Reshaping a minibinder against an Escherichia coli phage tail assembly protein

The starting design is an 80-residue minibinder that lays its first and third helices against a mostly helical surface of its target, a phage tail assembly protein from Escherichia coli. All structures here are computed, and every effect on binding is a prediction drawn from them, with nothing measured.

Target sequence: MGSKESPDVIRLITPVVRDSETIKSVKIGPLARQAGSLRGLSLVELYGMKFDSLLTYLSRVTEPHLKESELKAMDARDFSALANAAVNFYVGGASTKPNGEETDG

Starting binder: GPETGMEIVSRLFDEVHDKLRDIVRNAPELGPEGSRRLVREVVRPALREAAGVPDPELRADLVRMLEQQERFALALIAAQ

Computed backbone of the complex, before any changes:
Amino acid sequence: MGSKESPDVIRLITPVVRDSETIKSVKIGPLARQAGSLRGLSLVELYGMKFDSLLTYLSRVTEPHLKESELKAMDARDFSALANAAVNFYVGGASTKPNGEETDG
Amino acid sequence: GPETGMEIVSRLFDEVHDKLRDIVRNAPELGPEGSRRLVREVVRPALREAAGVPDPELRADLVRMLEQQERFALALIAAQ
């Protein structure tokens, strides 16, 4: 439980509560690798962390899929973790140097 | 009354993004040195605002995201 880490899996500080389930963890799913997930979005806006662009993108690429209303209602620490994971996804995946620099992804 | 964490995230990052995007779009006219100066002038007050956020975890997240916005804007200016 505590050691199951993937940089793209976020354990929520405040779970997302739905009628029949409670979501306690969210990951950036495989759709983040698909160019189609960027449909209608500007990369400049997304990497510039424009809020509405982050909402739209995160609603598409999170697993389970989160609604924009749920994303807007998140604890800011949870939202920031997801936003950083999603934005750094394209720069991640490469090994880092011994000086501790890592790509998020 | 105090802004919530999500109100800060939505407002601050949109305000910073909009100003940085305008600087990047005007960078050919402003020149690279002028553009970089304006970028720092936008980011510095936002970092000061983030530094005043009481929750240390949120504060660190805000600073990291603002520094990323700055790095991204500077990279776009340099690519011109």

On the binder's first helix, M6, V9 and S10 cover a greasy patch around target F51 and F79, while D14, H17, D18 and R21 face the target stretch from V44 to F51. The third helix runs from target R77 across S80 and M49 to V44 and Y47. Salt bridges reach target E45, K50 and R77. Each trial alters the parent, meaning the best binder so far, and is compared with it. Substitutions carry forward only when a variant becomes the new parent.

Trial 1 makes D55R, at a binder loop aspartate that forms a salt bridge with target R77. Predicted affinity falls. The new arginine still touches R77, but two positive charges now sit together, probably turning attraction into repulsion.

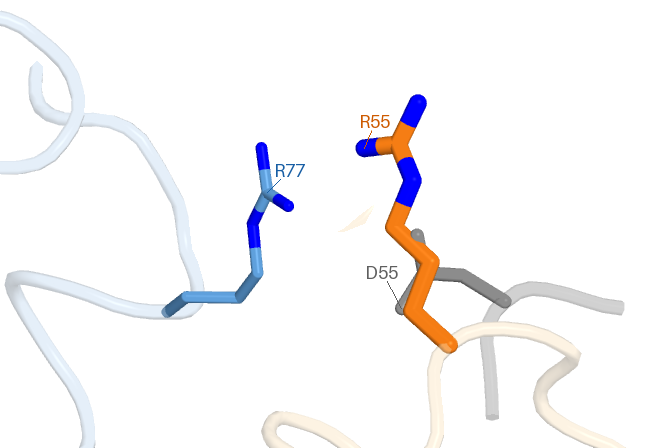
D55R beside target R77, with the old side chain in gray, the new one in orange and the target in blue. Throughout, dashed lines are the polar contacts of just the one model drawn; some don't hold up in repeat predictions, and the text doesn't count them.

Trial 2 tests M6N in the first helix, where methionine nestles among target F51, K72, A76 and F79. The modelled interface deteriorates sharply. Asparagine still meets both rings and hydrogen bonds to the target backbone at L71, K72 and M74, while binder E57 loses target R77. The new bonds apparently cannot repay the loss of a hydrophobic side chain.

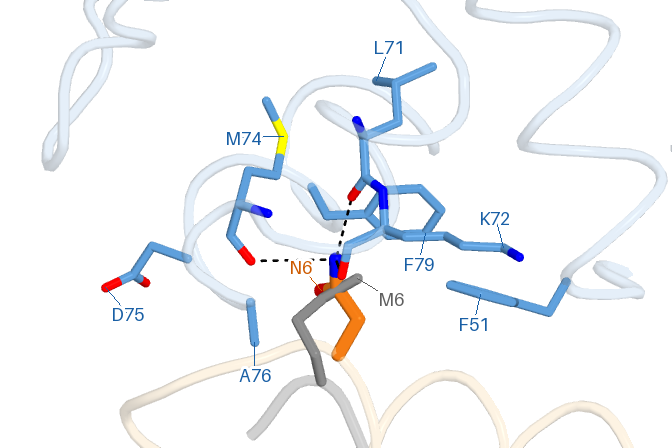
M6N with target F51, L71, K72, M74, D75, A76 and F79.

Trial 3, V9T, replaces a first-helix valine resting on target F79. The variant is predicted to bind worse. Threonine keeps that contact, and binder F13 gains one with target M49. Threonine resembles valine in shape, so the likely cost is a hydroxyl in greasy surroundings.

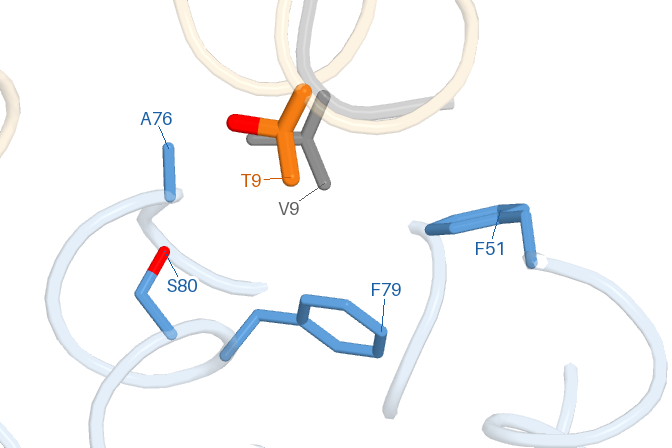
V9T with target F51, A76, F79 and S80.

Trial 4 introduces M6Y at the methionine touching target F51, K72, A76 and F79. It underperforms in silico. Tyrosine retains only F51 and K72, and the binder shifts, separating its E57 from target R77 and moving its M65 from target S80 to A83. A rigid ring may fit poorly where methionine can bend.

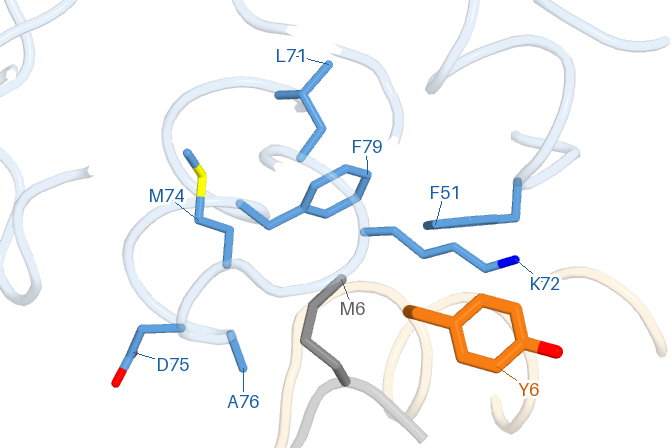
M6Y among target F51, L71, K72, M74, D75, A76 and F79.

Trial 5 is D14L. This first-helix aspartate lies against target K50 and hydrogen bonds to the backbone of target F51. Predicted affinity falls steeply. The binder can no longer be placed reliably, so its contacts are unknown. Leucine's side chain cannot hydrogen bond, which suggests that the backbone link is an important anchor.

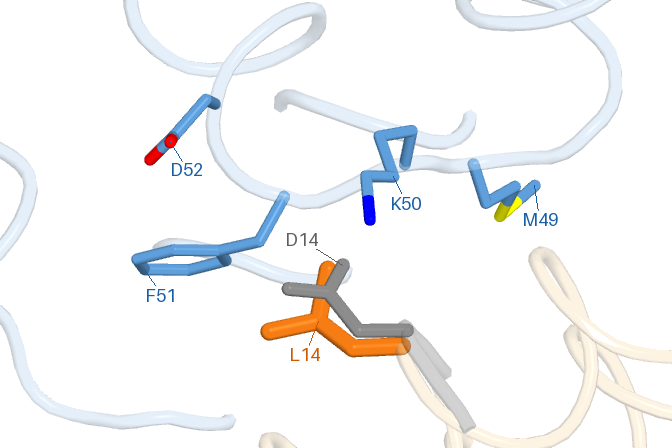
D14L laid onto the parent's pose, with target M49, K50, F51 and D52.

Trial 6 makes Q69W in the third helix, where glutamine bonds to the backbone of target G48 and touches target M49. The substitution is predicted to be harmful. Tryptophan bonds to the target backbone at Y47 and G48 and leans on G48 and M49. Binder F13 and D61 gain contacts, while binder Q68 and F72 lose some, so the bulky ring may be crowding its neighbours.

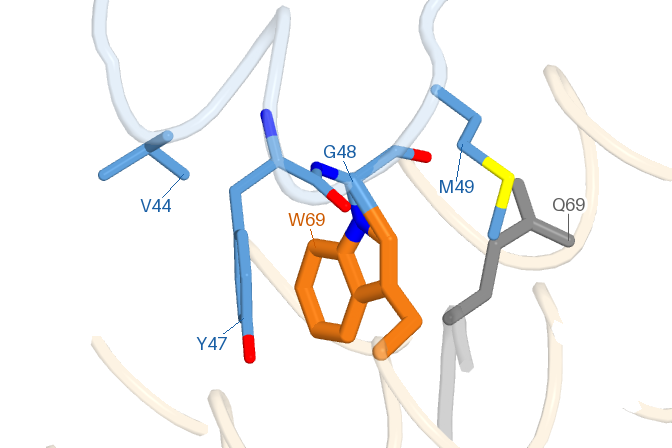
Q69W with target V44, Y47, G48 and M49.

Trial 7, D14M, exchanges the aspartate that meets target K50 and the F51 backbone for methionine. The variant is predicted to bind much worse, and no dependable arrangement of the complex emerges. Flexibility seems no substitute for a polar group that can bond to the backbone.

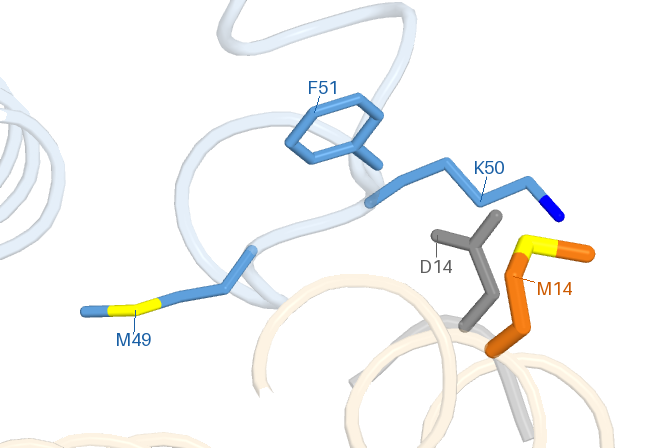
D14M laid onto the parent's pose, with target M49, K50 and F51.

Trial 8 tries M6L, at the methionine lodged among target F51, K72, A76 and F79. The modelled interface deteriorates. Leucine reaches the same residues, although the salt bridge from binder E57 to target R77 disappears. The local contacts do not explain the result, but an unbranched chain may fit more snugly.

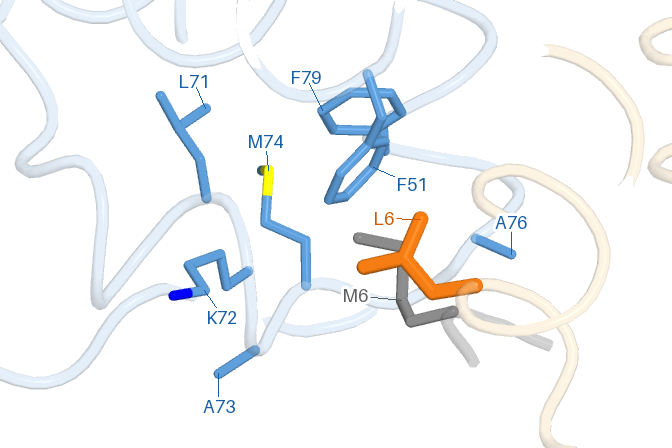
M6L with target F51, L71, K72, A73, M74, A76 and F79.

Trial 9 combines F13K, D14Q and F72Y. In the parent, F13 grazes target M49, D14 engages target K50 and F51, and F72, on the third helix, covers target V44, Y47 and G48. The combination underperforms badly in silico. Its position on the target is uncertain, and no single substitution can be blamed, though disturbing the bond at binder position 14 is a plausible cause.

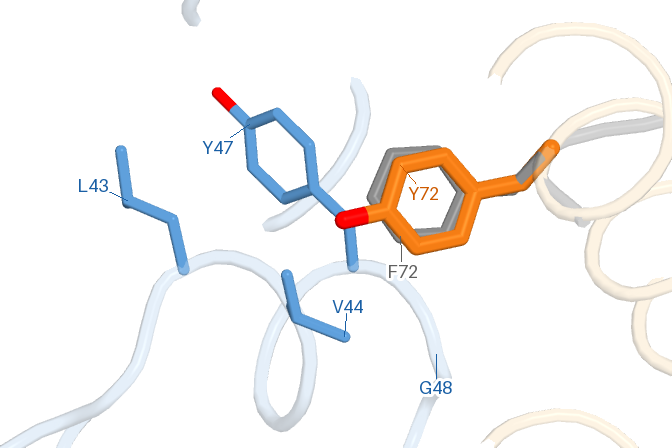
F72Y laid onto the parent's pose, with target L43, V44, Y47 and G48.

Trial 10 tests D14T at the aspartate beside target K50 and bonded to the F51 backbone. Predicted affinity falls. Threonine only brushes F51, binder H17 loses target V44, and binder D18 loses its salt bridge to target K50. Although polar, threonine is probably too short to make the backbone bond.

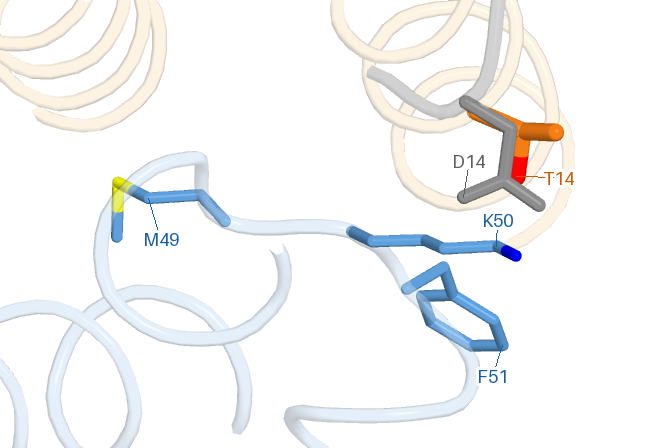
D14T with target M49, K50 and F51.

Trial 11 makes R64W, at a third-helix arginine that hardly reaches target N84. The modelled interface improves, and this variant becomes the parent. Tryptophan spreads over target N84, V87 and N88, and binder H17 gains a bond to the backbone of target G48. Binder M65 trades target S80 for A83, and binder E57 lets go of target R77. The broad ring likely helps by burying surface that arginine left open.

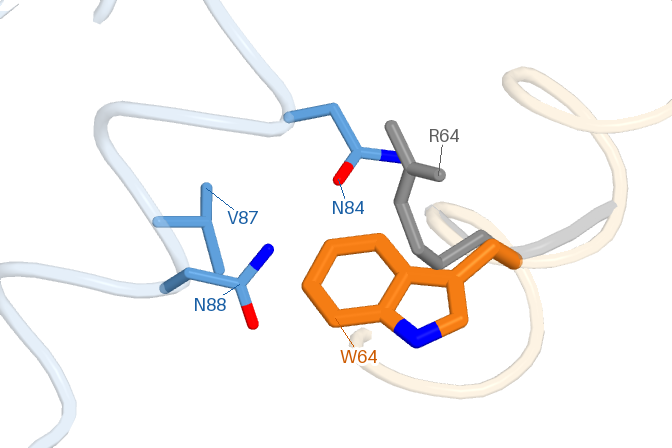
R64W with target N84, V87 and N88, the old binder laid onto the new pose.

Trial 12 brings together F13L, R21M and D61Q. The parent's F13 skims target G48, M49 and L54, its R21 now has no consistent partner, and its third-helix D61 rests on target S80. Predicted affinity rises, and all three pass into the new parent. Binder L13 stays marginal, Q61 keeps target S80, and M21 reaches target V44. Binder E57 and M65 regain target R77 and S80, respectively. The added hydrophobic contact could contribute, but the substitutions' effects cannot be separated.

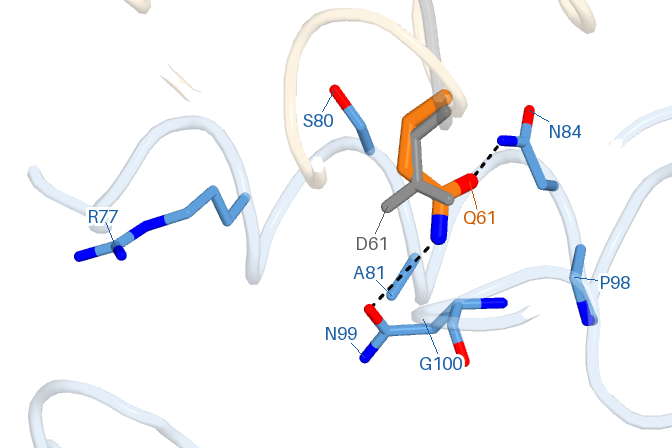
D61Q with target R77, S80, A81, N84, P98, N99 and G100.

Trial 13, Q69R, replaces the glutamine bonded to the backbone of target G48. The variant is predicted to bind worse. Arginine bonds to the backbone of target Y47 instead and lies along G48 and M49. As with tryptophan, a larger side chain seems less suited to this close approach to the target's main chain.

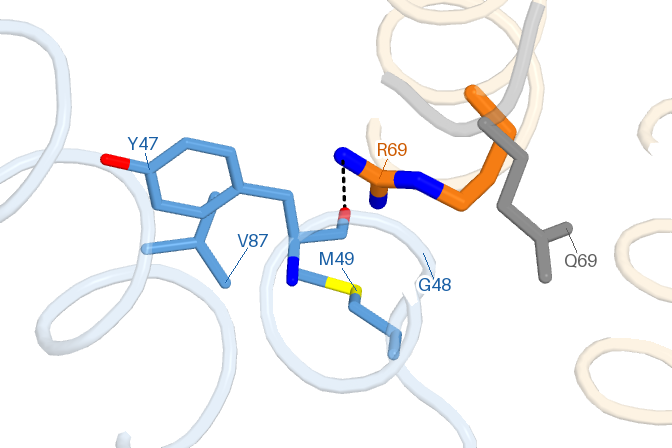
Q69R with target Y47, G48, M49 and V87.

Trial 14 joins D14H, E57A and L58S. Binder D14 holds target K50 and F51, while on the third helix E57 touches target R77 and bonds to target N99, and L58 sits on target A76 and R77. The set is predicted to be very harmful, leaving no trustworthy placement. Two separate parts of the interface may be weakened at once, though each one's share is unknown.

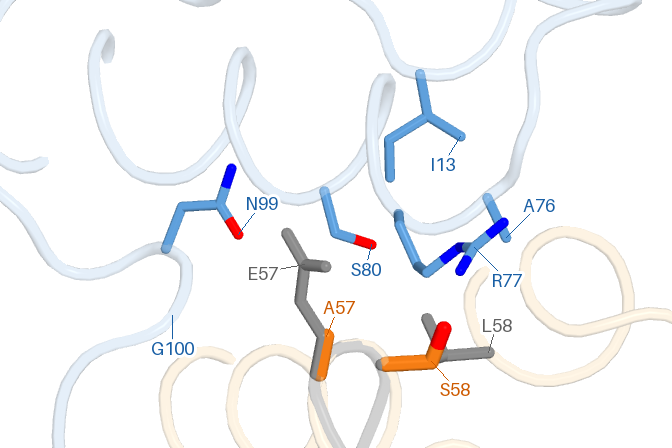
E57A and L58S laid onto the parent's pose, with target I13, A76, R77, S80, N99 and G100.

Trial 15 tests F72V, where the binder's ring covers target V44, Y47 and G48. Predicted affinity is about unchanged, so the parent stays. Valine keeps Y47 and G48, while the first helix gains some contacts and sheds others. An aromatic ring appears unnecessary here.

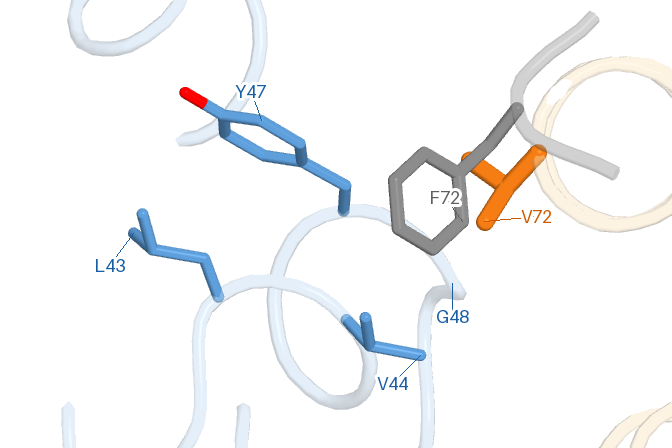
F72V with target L43, V44, Y47 and G48.

Trial 16 makes F72L, at the same phenylalanine over target V44, Y47 and G48. The substitution is predicted to be harmless but offers no clear gain, and it is not kept. Leucine contacts V44 and Y47, and binder Q69 settles against target G48. This patch seems to accept hydrophobic side chains of several sizes.

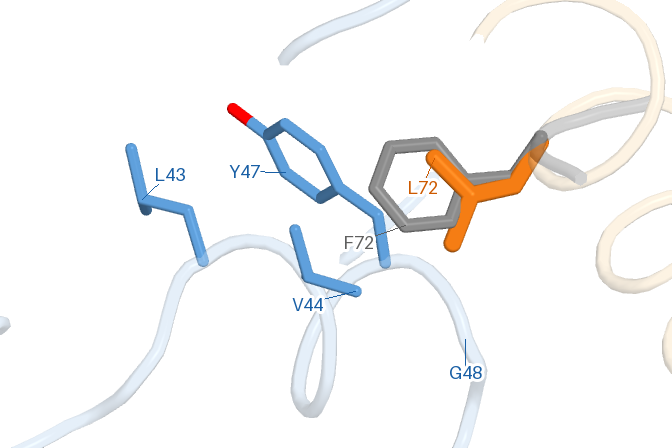
F72L beside target L43, V44, Y47 and G48.

Trial 17, M21V, changes the methionine lying on target V44. The variant performs about equally in silico, and the parent is retained. Valine scarcely reaches V44, while binder H17 picks up target E45. The methionine's contact is perhaps minor, or easily offset.

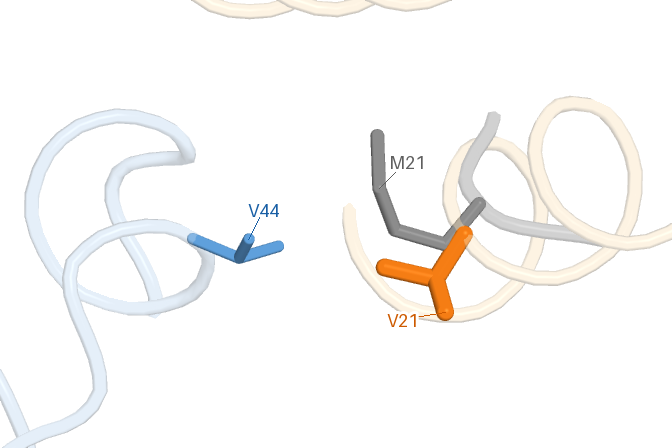
M21V with target V44.

Trial 18 introduces D14N at the aspartate that touches target K50 and bonds to the F51 backbone. The variant is predicted to bind better and becomes the parent. Asparagine keeps that bond, rests against F51, and adds hydrogen bonds to the backbone and side chain of target D52. Binder V9 and L13 also close onto target F51. The amide likely preserves aspartate's reach while adding a hydrogen bond donor and removing a negative charge beside the acidic D52.

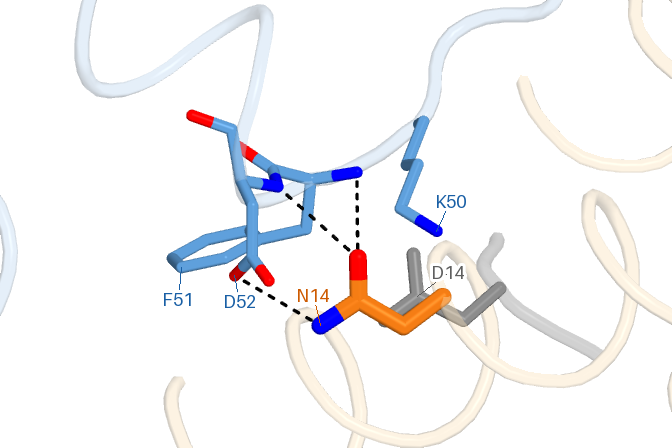
D14N with target K50, F51 and D52.

The best design overall carries F13L, D14N, R21M, D61Q and R64W. It is predicted to bind far better than the starting design, and its interface is modelled with confidence.

Final binder: GPETGMEIVSRLLNEVHDKLMDIVRNAPELGPEGSRRLVREVVRPALREAAGVPDPELRAQLVWMLEQQERFALALIAAQ

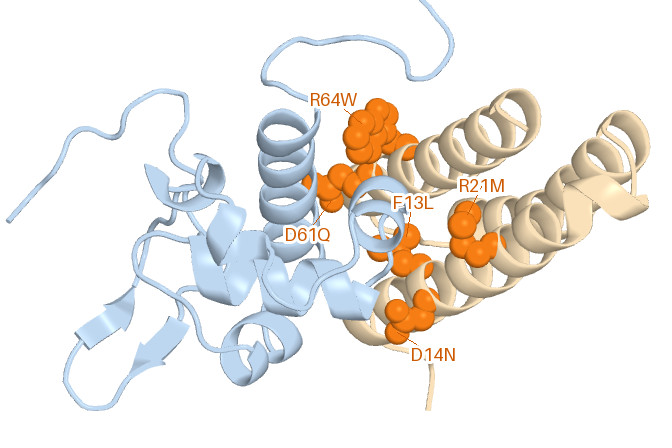
The whole final complex, with the target pale blue, the binder pale orange and the side chains that differ from the start as orange spheres.

The predictions favor a binder that combines hydrophobic packing with well-placed bonds to the target's backbone. Over target F51 and F79, they prefer flexible methionine at binder position 6 to asparagine, tyrosine or leucine, and nonpolar valine at 9 to threonine. Binder position 14 needs a compact polar group that reaches the target F51 backbone, with asparagine best among those tried. Glutamine at binder position 69 suits the backbone at target G48, and a broad tryptophan at 64 covers target N84 and, in the final model, M49.

Binder position 72 accepts phenylalanine, leucine or valine, and 21 accepts methionine or valine, while binder L13 and Q61 are supported only as part of a group. The predictions favor keeping aspartate at binder position 55, opposite target R77, and avoiding positive charge there, larger side chains at 69 and, above all, a small polar residue at 6 or a greasy one at 14.